# Fitting a nanobody to a winged helix-turn-helix regulator

A largely helical surface that mixes greasy and polar side chains poses a double problem: a binder must cover the hydrocarbon without burying polar groups that have no partner. Here that surface belongs to a winged helix-turn-helix transcriptional regulator from Sphingobacterium alkalisoli, and the binder is a nanobody.

Target sequence: MALYLTRSKTSTIIKEGDKEGNSFSINQQAILKAITVNPRITLPELSAIVGINESNIQKNVKKLRDVGKISRVGPARGGYWKIID

Starting nanobody: QVQLQESGGGLVQAGGSLRLSCAASGRIYSIPLSGWYRQAPGKERELVATIMSDGNTSYADSVRGRFTIARDNAKNTVYLQMNSLNPEDTAVYYCNALIRGSPGSGTSVYWGQGTQVTVSS

Predicted starting complex, target first:
Amino acid sequence: MALYLTRSKTSTIIKEGDKEGNSFSINQQAILKAITVNPRITLPELSAIVGINESNIQKNVKKLRDVGKISRVGPARGGYWKIID
Amino acid sequence: QVQLQESGGGLVQAGGSLRLSCAASGRIYSIPLSGWYRQAPGKERELVATIMSDGNTSYADSVRGRFTIARDNAKNTVYLQMNSLNPEDTAVYYCNALIRGSPGSGTSVYWGQGTQVTVSS
């Protein structure tokens, strides 16, 4: 019987790739949601909607970028964020 | 001008429930993202839950399974249903949102002024 649960998580599948649900903090999830709504959102706007300072926003954006979840398209000013699925 | 106003806070015994509301008023075309935050005495404000206009949600680990964020687009209102409350949930609760004021506009961020929730043992 093939078990087909994606988050199944039934123990039959030992999965290290659970990181998206477990690895991303609620702040990182909020950043991703805000980028989805406005791909051109600025760091000050992210700071305001996520409720953490810009330095912490930059750290979290860097973490998301380093793991390949988002990328920057175009220049720092005038570009936009792309979410990598 | 857009304003967010929280309501529904109060005193409740441990194990009880409360439902918070965050009503948006003013020039509002849409509210694509909203969230609830809390700040307990002596602690920094923390994000509790988020909701997108498509219904996508996220929760802090400390509230997962006990709190539910929901929205009513007709009333421009976001709710936080809080069940199984314990004294650690005592805090001022704030809402915020990304709001579009007109079709095709960008978004702006708005914050409410907070509502106190106190959970007694």

Numbering runs sequentially along each chain, without an antibody scheme. Nothing is measured in a lab: all structures and outcomes are computed. Each round makes substitutions in the current lead, initially the starting nanobody, and is compared with it.

## Round 1

Predicted binding with Pro32 to Gly and Ser58 to Lys worsens sharply. In the lead, CDR1's Pro32 rests on target Val37, and CDR2's Ser58 hydrogen-bonds to target Gln29 and Lys33. The variant cannot be placed reliably. Repulsion between the two lysines is one possible cause.

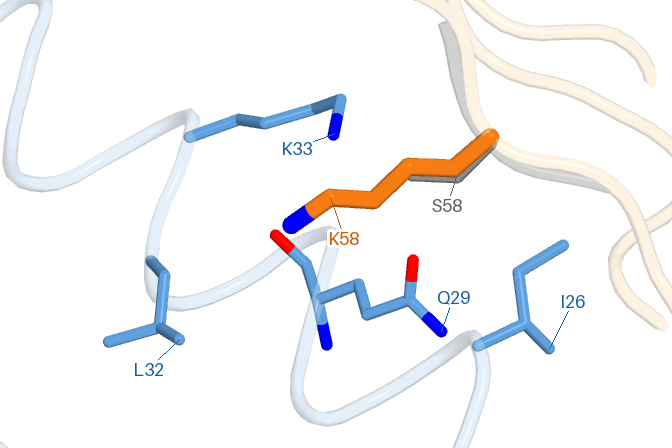
Ser58 to Lys, overlaid on the earlier pose near target Gln29 and Lys33, with the old side chain gray, the new one orange and target residues blue. Dashes in these pictures mark polar contacts in a single prediction; some don't hold up in repeat predictions, and the text doesn't count them.

## Round 2

Relative to the current lead, Pro32 to Gly with Thr50 to Ser is predicted to favor complex formation. Both smaller residues loosen their contacts, Gly32 with target Val37 and CDR2's Ser50 with target Lys33. The pose shifts, and CDR3 gains: Asn96 packs against target Ile49, Leu98 reaches target Ile41, and Thr107 hydrogen-bonds to target Asn38. Trimming may let the loop settle closer. Both substitutions are carried forward.

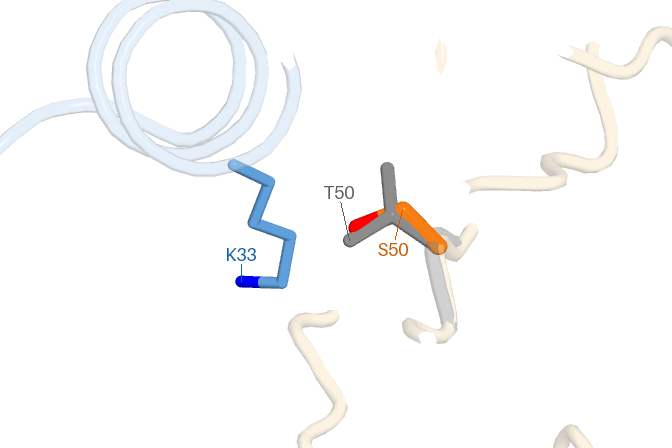
Thr50 to Ser beside target Lys33, with the old binder overlaid on the new pose.

## Round 3

Asn96 to His with Thr107 to His is expected to weaken binding greatly. The lead's Asn96 hydrogen-bonds to the backbone of target Ile49, and Thr107 to target Asn38. No dependable pose emerges, perhaps because bulky rings cannot reproduce these short polar links.

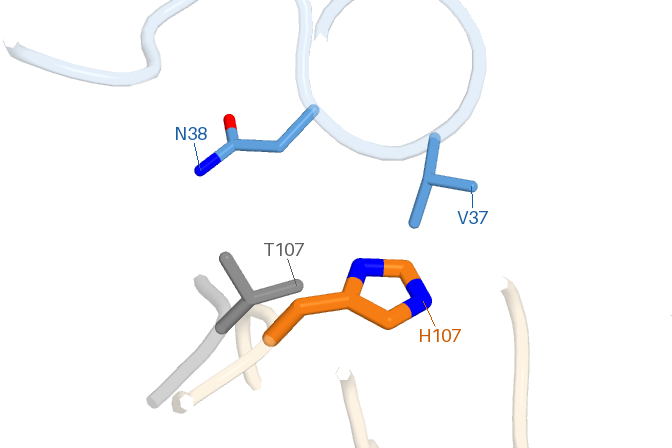
Thr107 to His near target Val37 and Asn38.

## Round 4

The binder bearing Arg100 to Leu and Thr107 to Gln is predicted to stick far less well than the current lead. Gln107 keeps the bond to target Asn38, but leucine's side chain cannot replace Arg100's hydrogen bond to the target's Val37 backbone. The pose moves, costing Asn96 its packing and Leu98 its contacts with target Ala34 and Ile41. Arg100 may therefore anchor CDR3.

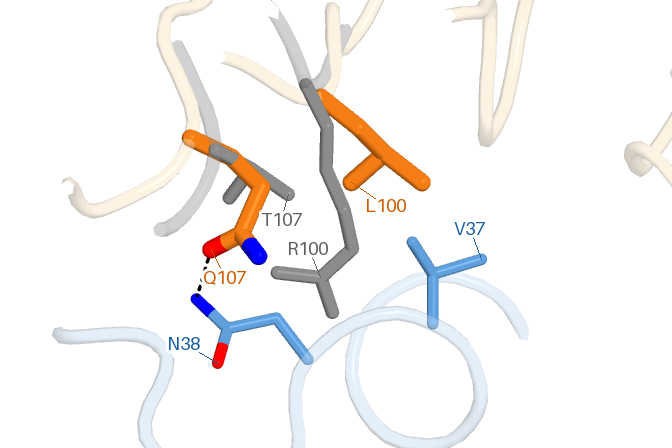
Arg100 to Leu and Thr107 to Gln near target Val37 and Asn38.

## Round 5

Modelled binding with Ser30 to Glu and Ser58 to Gly improves. Position 30, in CDR1, has no lasting target contact before or after, and Gly58 gives up serine's hydrogen bonds to target Gln29 and Lys33. The contacts do not explain the gain, and neither substitution can be credited alone. Both join the lead.

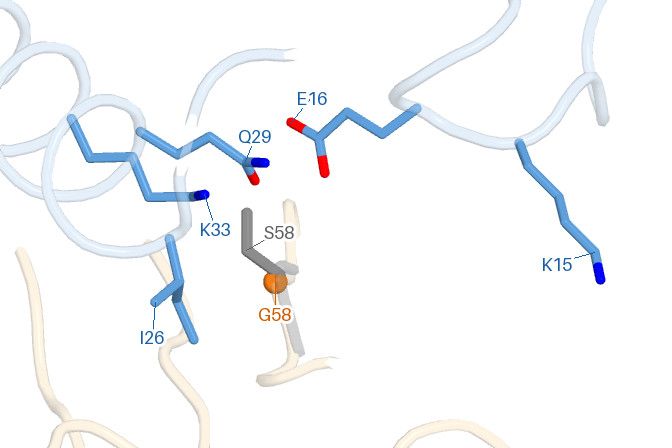
Ser58 to Gly near target Ile26, Gln29 and Lys33.

## Round 6

Tyr59 to Asp with Ala97 to Lys seems, in the model, to disfavor complex formation. Old and new residues alike only graze the target, position 59 at its Ile26 and position 97 at its Ile49. The contacts offer no explanation, though the new charges might disturb the nanobody's own packing.

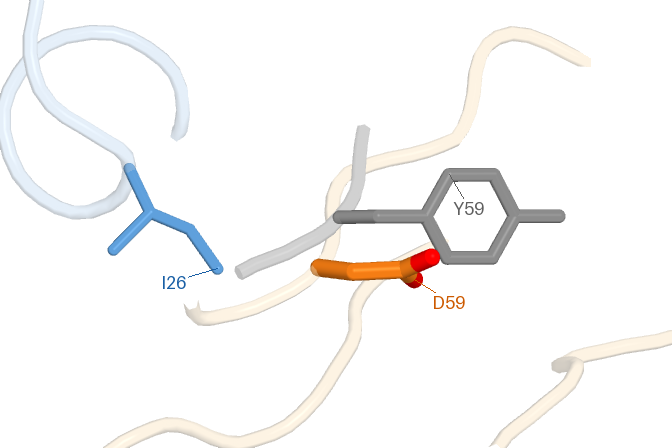
Tyr59 to Asp near target Ile26.

## Round 7

Gly32 to Ala with Val109 to Ile is expected to weaken binding substantially. Both add contact: Ala32 packs against target Val37, and CDR3's Ile109 reaches target Glu45 as well as Ala48 and Ile49. But the pose shifts. Leu98 leaves target Ala34 and Ile41, and framework Tyr37 loses its hydrogen bond to the target's Val50 backbone. The extra bulk may prop the interface open.

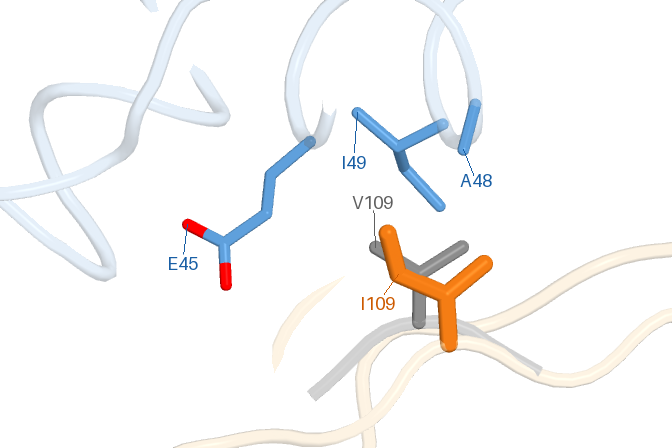
Val109 to Ile beside target Glu45, Ala48 and Ile49.

## Round 8

The binder bearing Leu33 to Phe and Met52 to Leu is predicted to hold the target less well. In CDR1, Phe33 trades target Ala34 for Ala30 and Ile49. In CDR2, Leu52 loses methionine's reach to target Thr36. Both still touch target Lys33, but binder Tyr37 loses its bond to target Val50. Shape appears to matter beyond greasiness.

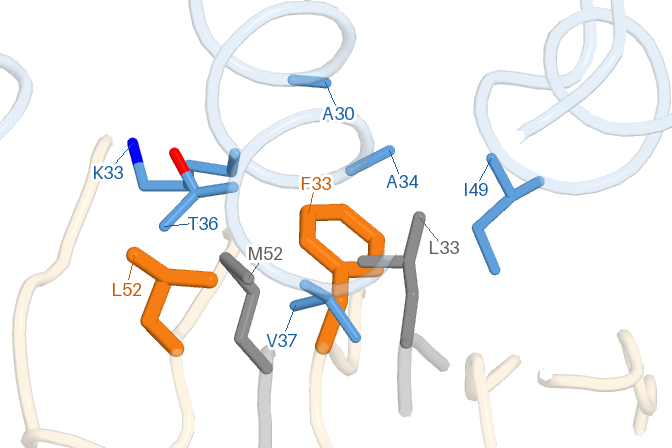
Leu33 to Phe and Met52 to Leu around target Ala30, Lys33, Ala34, Thr36 and Ile49.

## Round 9

Predicted binding with Thr57 to Ala and Val109 to Thr holds about level. CDR2's position 57 only brushes target Lys33 either way. Thr109, close to valine in shape, keeps the packing on target Ala48 and Ile49. In a shifted pose, it and binder Ser108 hydrogen-bond to target Glu45, which Leu98 also reaches. These bonds may merely repay the cost of displacing water. The lead is unchanged.

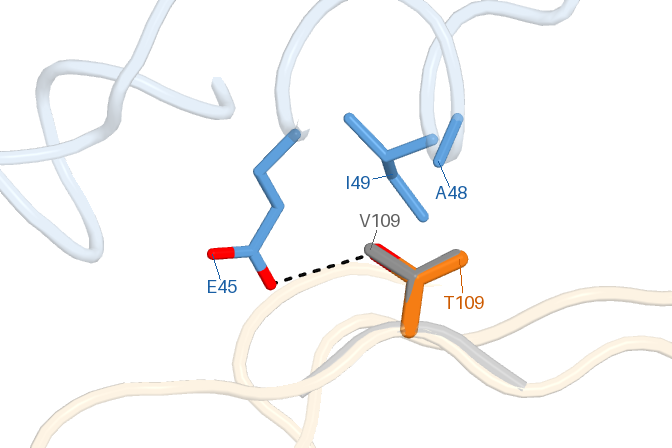
Val109 to Thr beside target Glu45, Ala48 and Ile49, with the old binder overlaid on the new pose.

## Round 10

Relative to the current lead, Gly32 to Ile with Arg100 to Ser is computed to disfavor complex formation strongly. No reliable pose is found. Isoleucine adds bulk where glycine only skims target Val37, while serine is probably too short for arginine's bond to that residue's backbone.

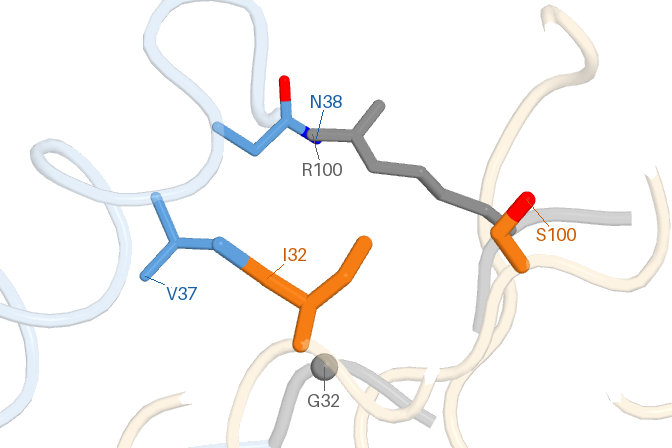
Gly32 to Ile and Arg100 to Ser near target Val37 and Asn38.

## Round 11

Gly32 to Arg with Gly58 to Asp is expected to weaken binding severely. The glycines lie lightly against the target, one at its Val37 and the other at its Gln29 and Lys33. Aspartate could in principle pair with that lysine, yet the variant has no convincing placement. Either site may lack room for a charged side chain.

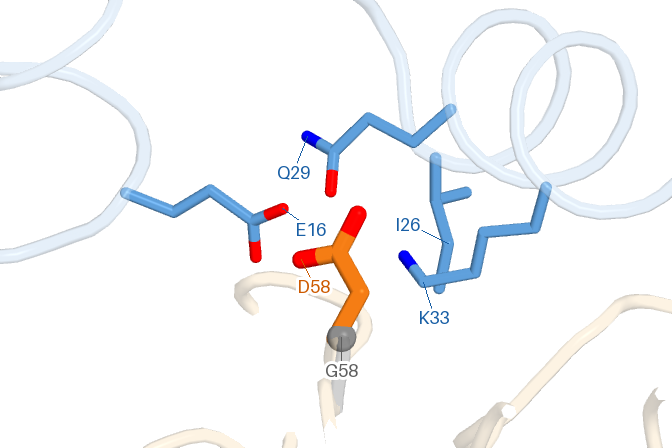
Gly58 to Asp, overlaid on the earlier pose near target Gln29 and Lys33.

## Round 12

The binder bearing Ser50 to Lys and Tyr59 to Gln is predicted to stick much more weakly. The lead's Ser50 sits at the edge of target Lys33, and Tyr59 grazes target Ile26. The variant's pose is uncertain. As in round 1, a new positive charge near the target's lysine is a plausible, unproven cause.

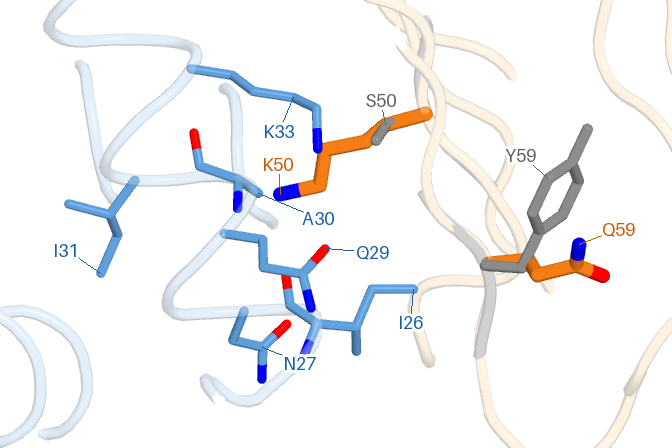
Ser50 to Lys and Tyr59 to Gln, overlaid on the earlier pose near target Ile26 and Lys33.

## Round 13

Modelled binding with Gly32 to Tyr and Tyr59 to Phe falls steeply. Phe59 still only brushes target Ile26, while Tyr32 packs against target Val37. In the shifted pose, binder Ser50 gains a hydrogen bond to target Lys33, but Tyr37 and Leu98 lose the same contacts as in round 7. The repetition suggests that filling position 32 unseats this interface.

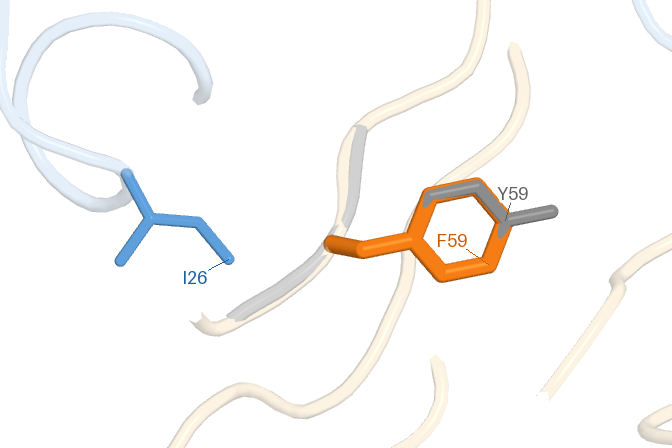
Tyr59 to Phe near target Ile26, with the old binder overlaid on the new pose.

## Round 14

Tyr59 to Ile with Asn96 to Tyr is predicted to disfavor complex formation heavily. No trustworthy pose remains. Tyr59 contributes little contact in the lead, whereas Asn96 both packs against target Ile49 and bonds to its backbone, so crowding by the new ring is the likelier cause.

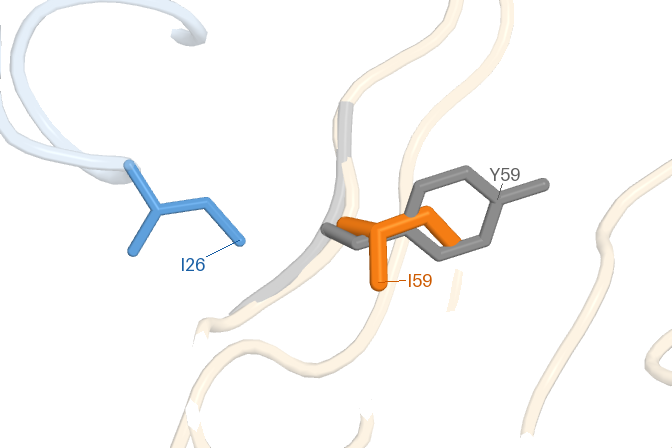
Tyr59 to Ile, overlaid on the earlier pose near target Ile26.

## Round 15

Met52 to Ile with Asn56 to Thr is expected to weaken binding. Like leucine in round 8, Ile52 keeps target Lys33 but misses Thr36, suggesting that methionine's unbranched length matters. In CDR2, Thr56 retains asparagine's faint contact with target Lys33 and loses an equally faint one with Glu16.

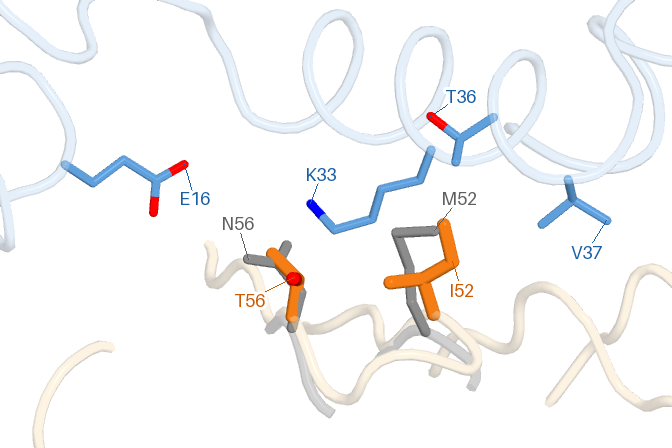
Met52 to Ile and Asn56 to Thr near target Glu16, Lys33 and Thr36.

## Round 16

The binder bearing Thr57 to Leu and Asn96 to Asp is predicted to stick far less well, and cannot be placed with confidence. Thr57 only grazes target Lys33 in the lead. Aspartate matches Asn96 in size but lacks its amide donor, which probably forfeits the bond to the target's Ile49 backbone.

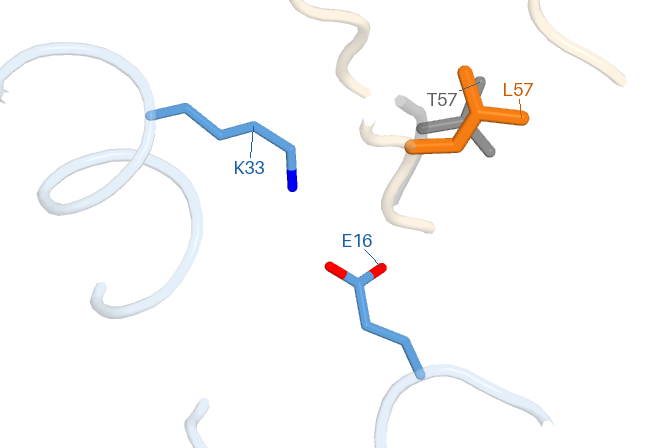
Thr57 to Leu, overlaid on the earlier pose near target Glu16 and Lys33.

## What this target wants

The best design comes from round 5 and carries Ser30 to Glu, Pro32 to Gly, Thr50 to Ser and Ser58 to Gly. It is predicted to bind far better than the start, with a confidently modelled interface.

Final nanobody: QVQLQESGGGLVQAGGSLRLSCAASGRIYEIGLSGWYRQAPGKERELVASIMSDGNTGYADSVRGRFTIARDNAKNTVYLQMNSLNPEDTAVYYCNALIRGSPGSGTSVYWGQGTQVTVSS

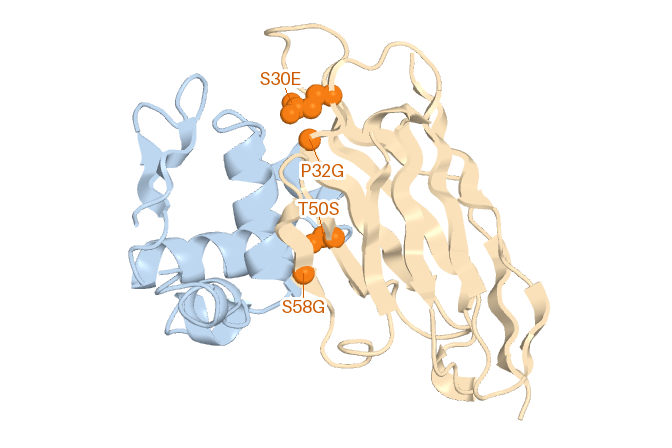
The final complex, with the target pale blue, the binder pale orange and side chains that differ from the start as orange spheres.

The predictions favor a closely fitted aliphatic core, with binder Leu98 across target Ala34, Val37, Ile41 and Ile49. Around it, binder Leu33 covers target Lys33 and Ala34, flexible Met52 reaches target Thr36, and framework Leu47 meets target Ile26. Binder position 109 suits valine, or apparently threonine, against target Ala48 and Ile49.

They also favor hydrogen bonds to the target's backbone, from binder Asn96 to Ile49, Arg100 to Val37, Tyr37 to Ile49 and Val50, and Trp111 to Ala48. Binder Thr107 adds a polar link to target Asn38.

Because substitutions come in pairs, individual preferences remain inferences. The predictions favor keeping binder positions 32, 50 and 58 small, and avoiding lysine near target Lys33, branching at binder position 52, replacement of Asn96 or Arg100, and added bulk that displaces Leu98.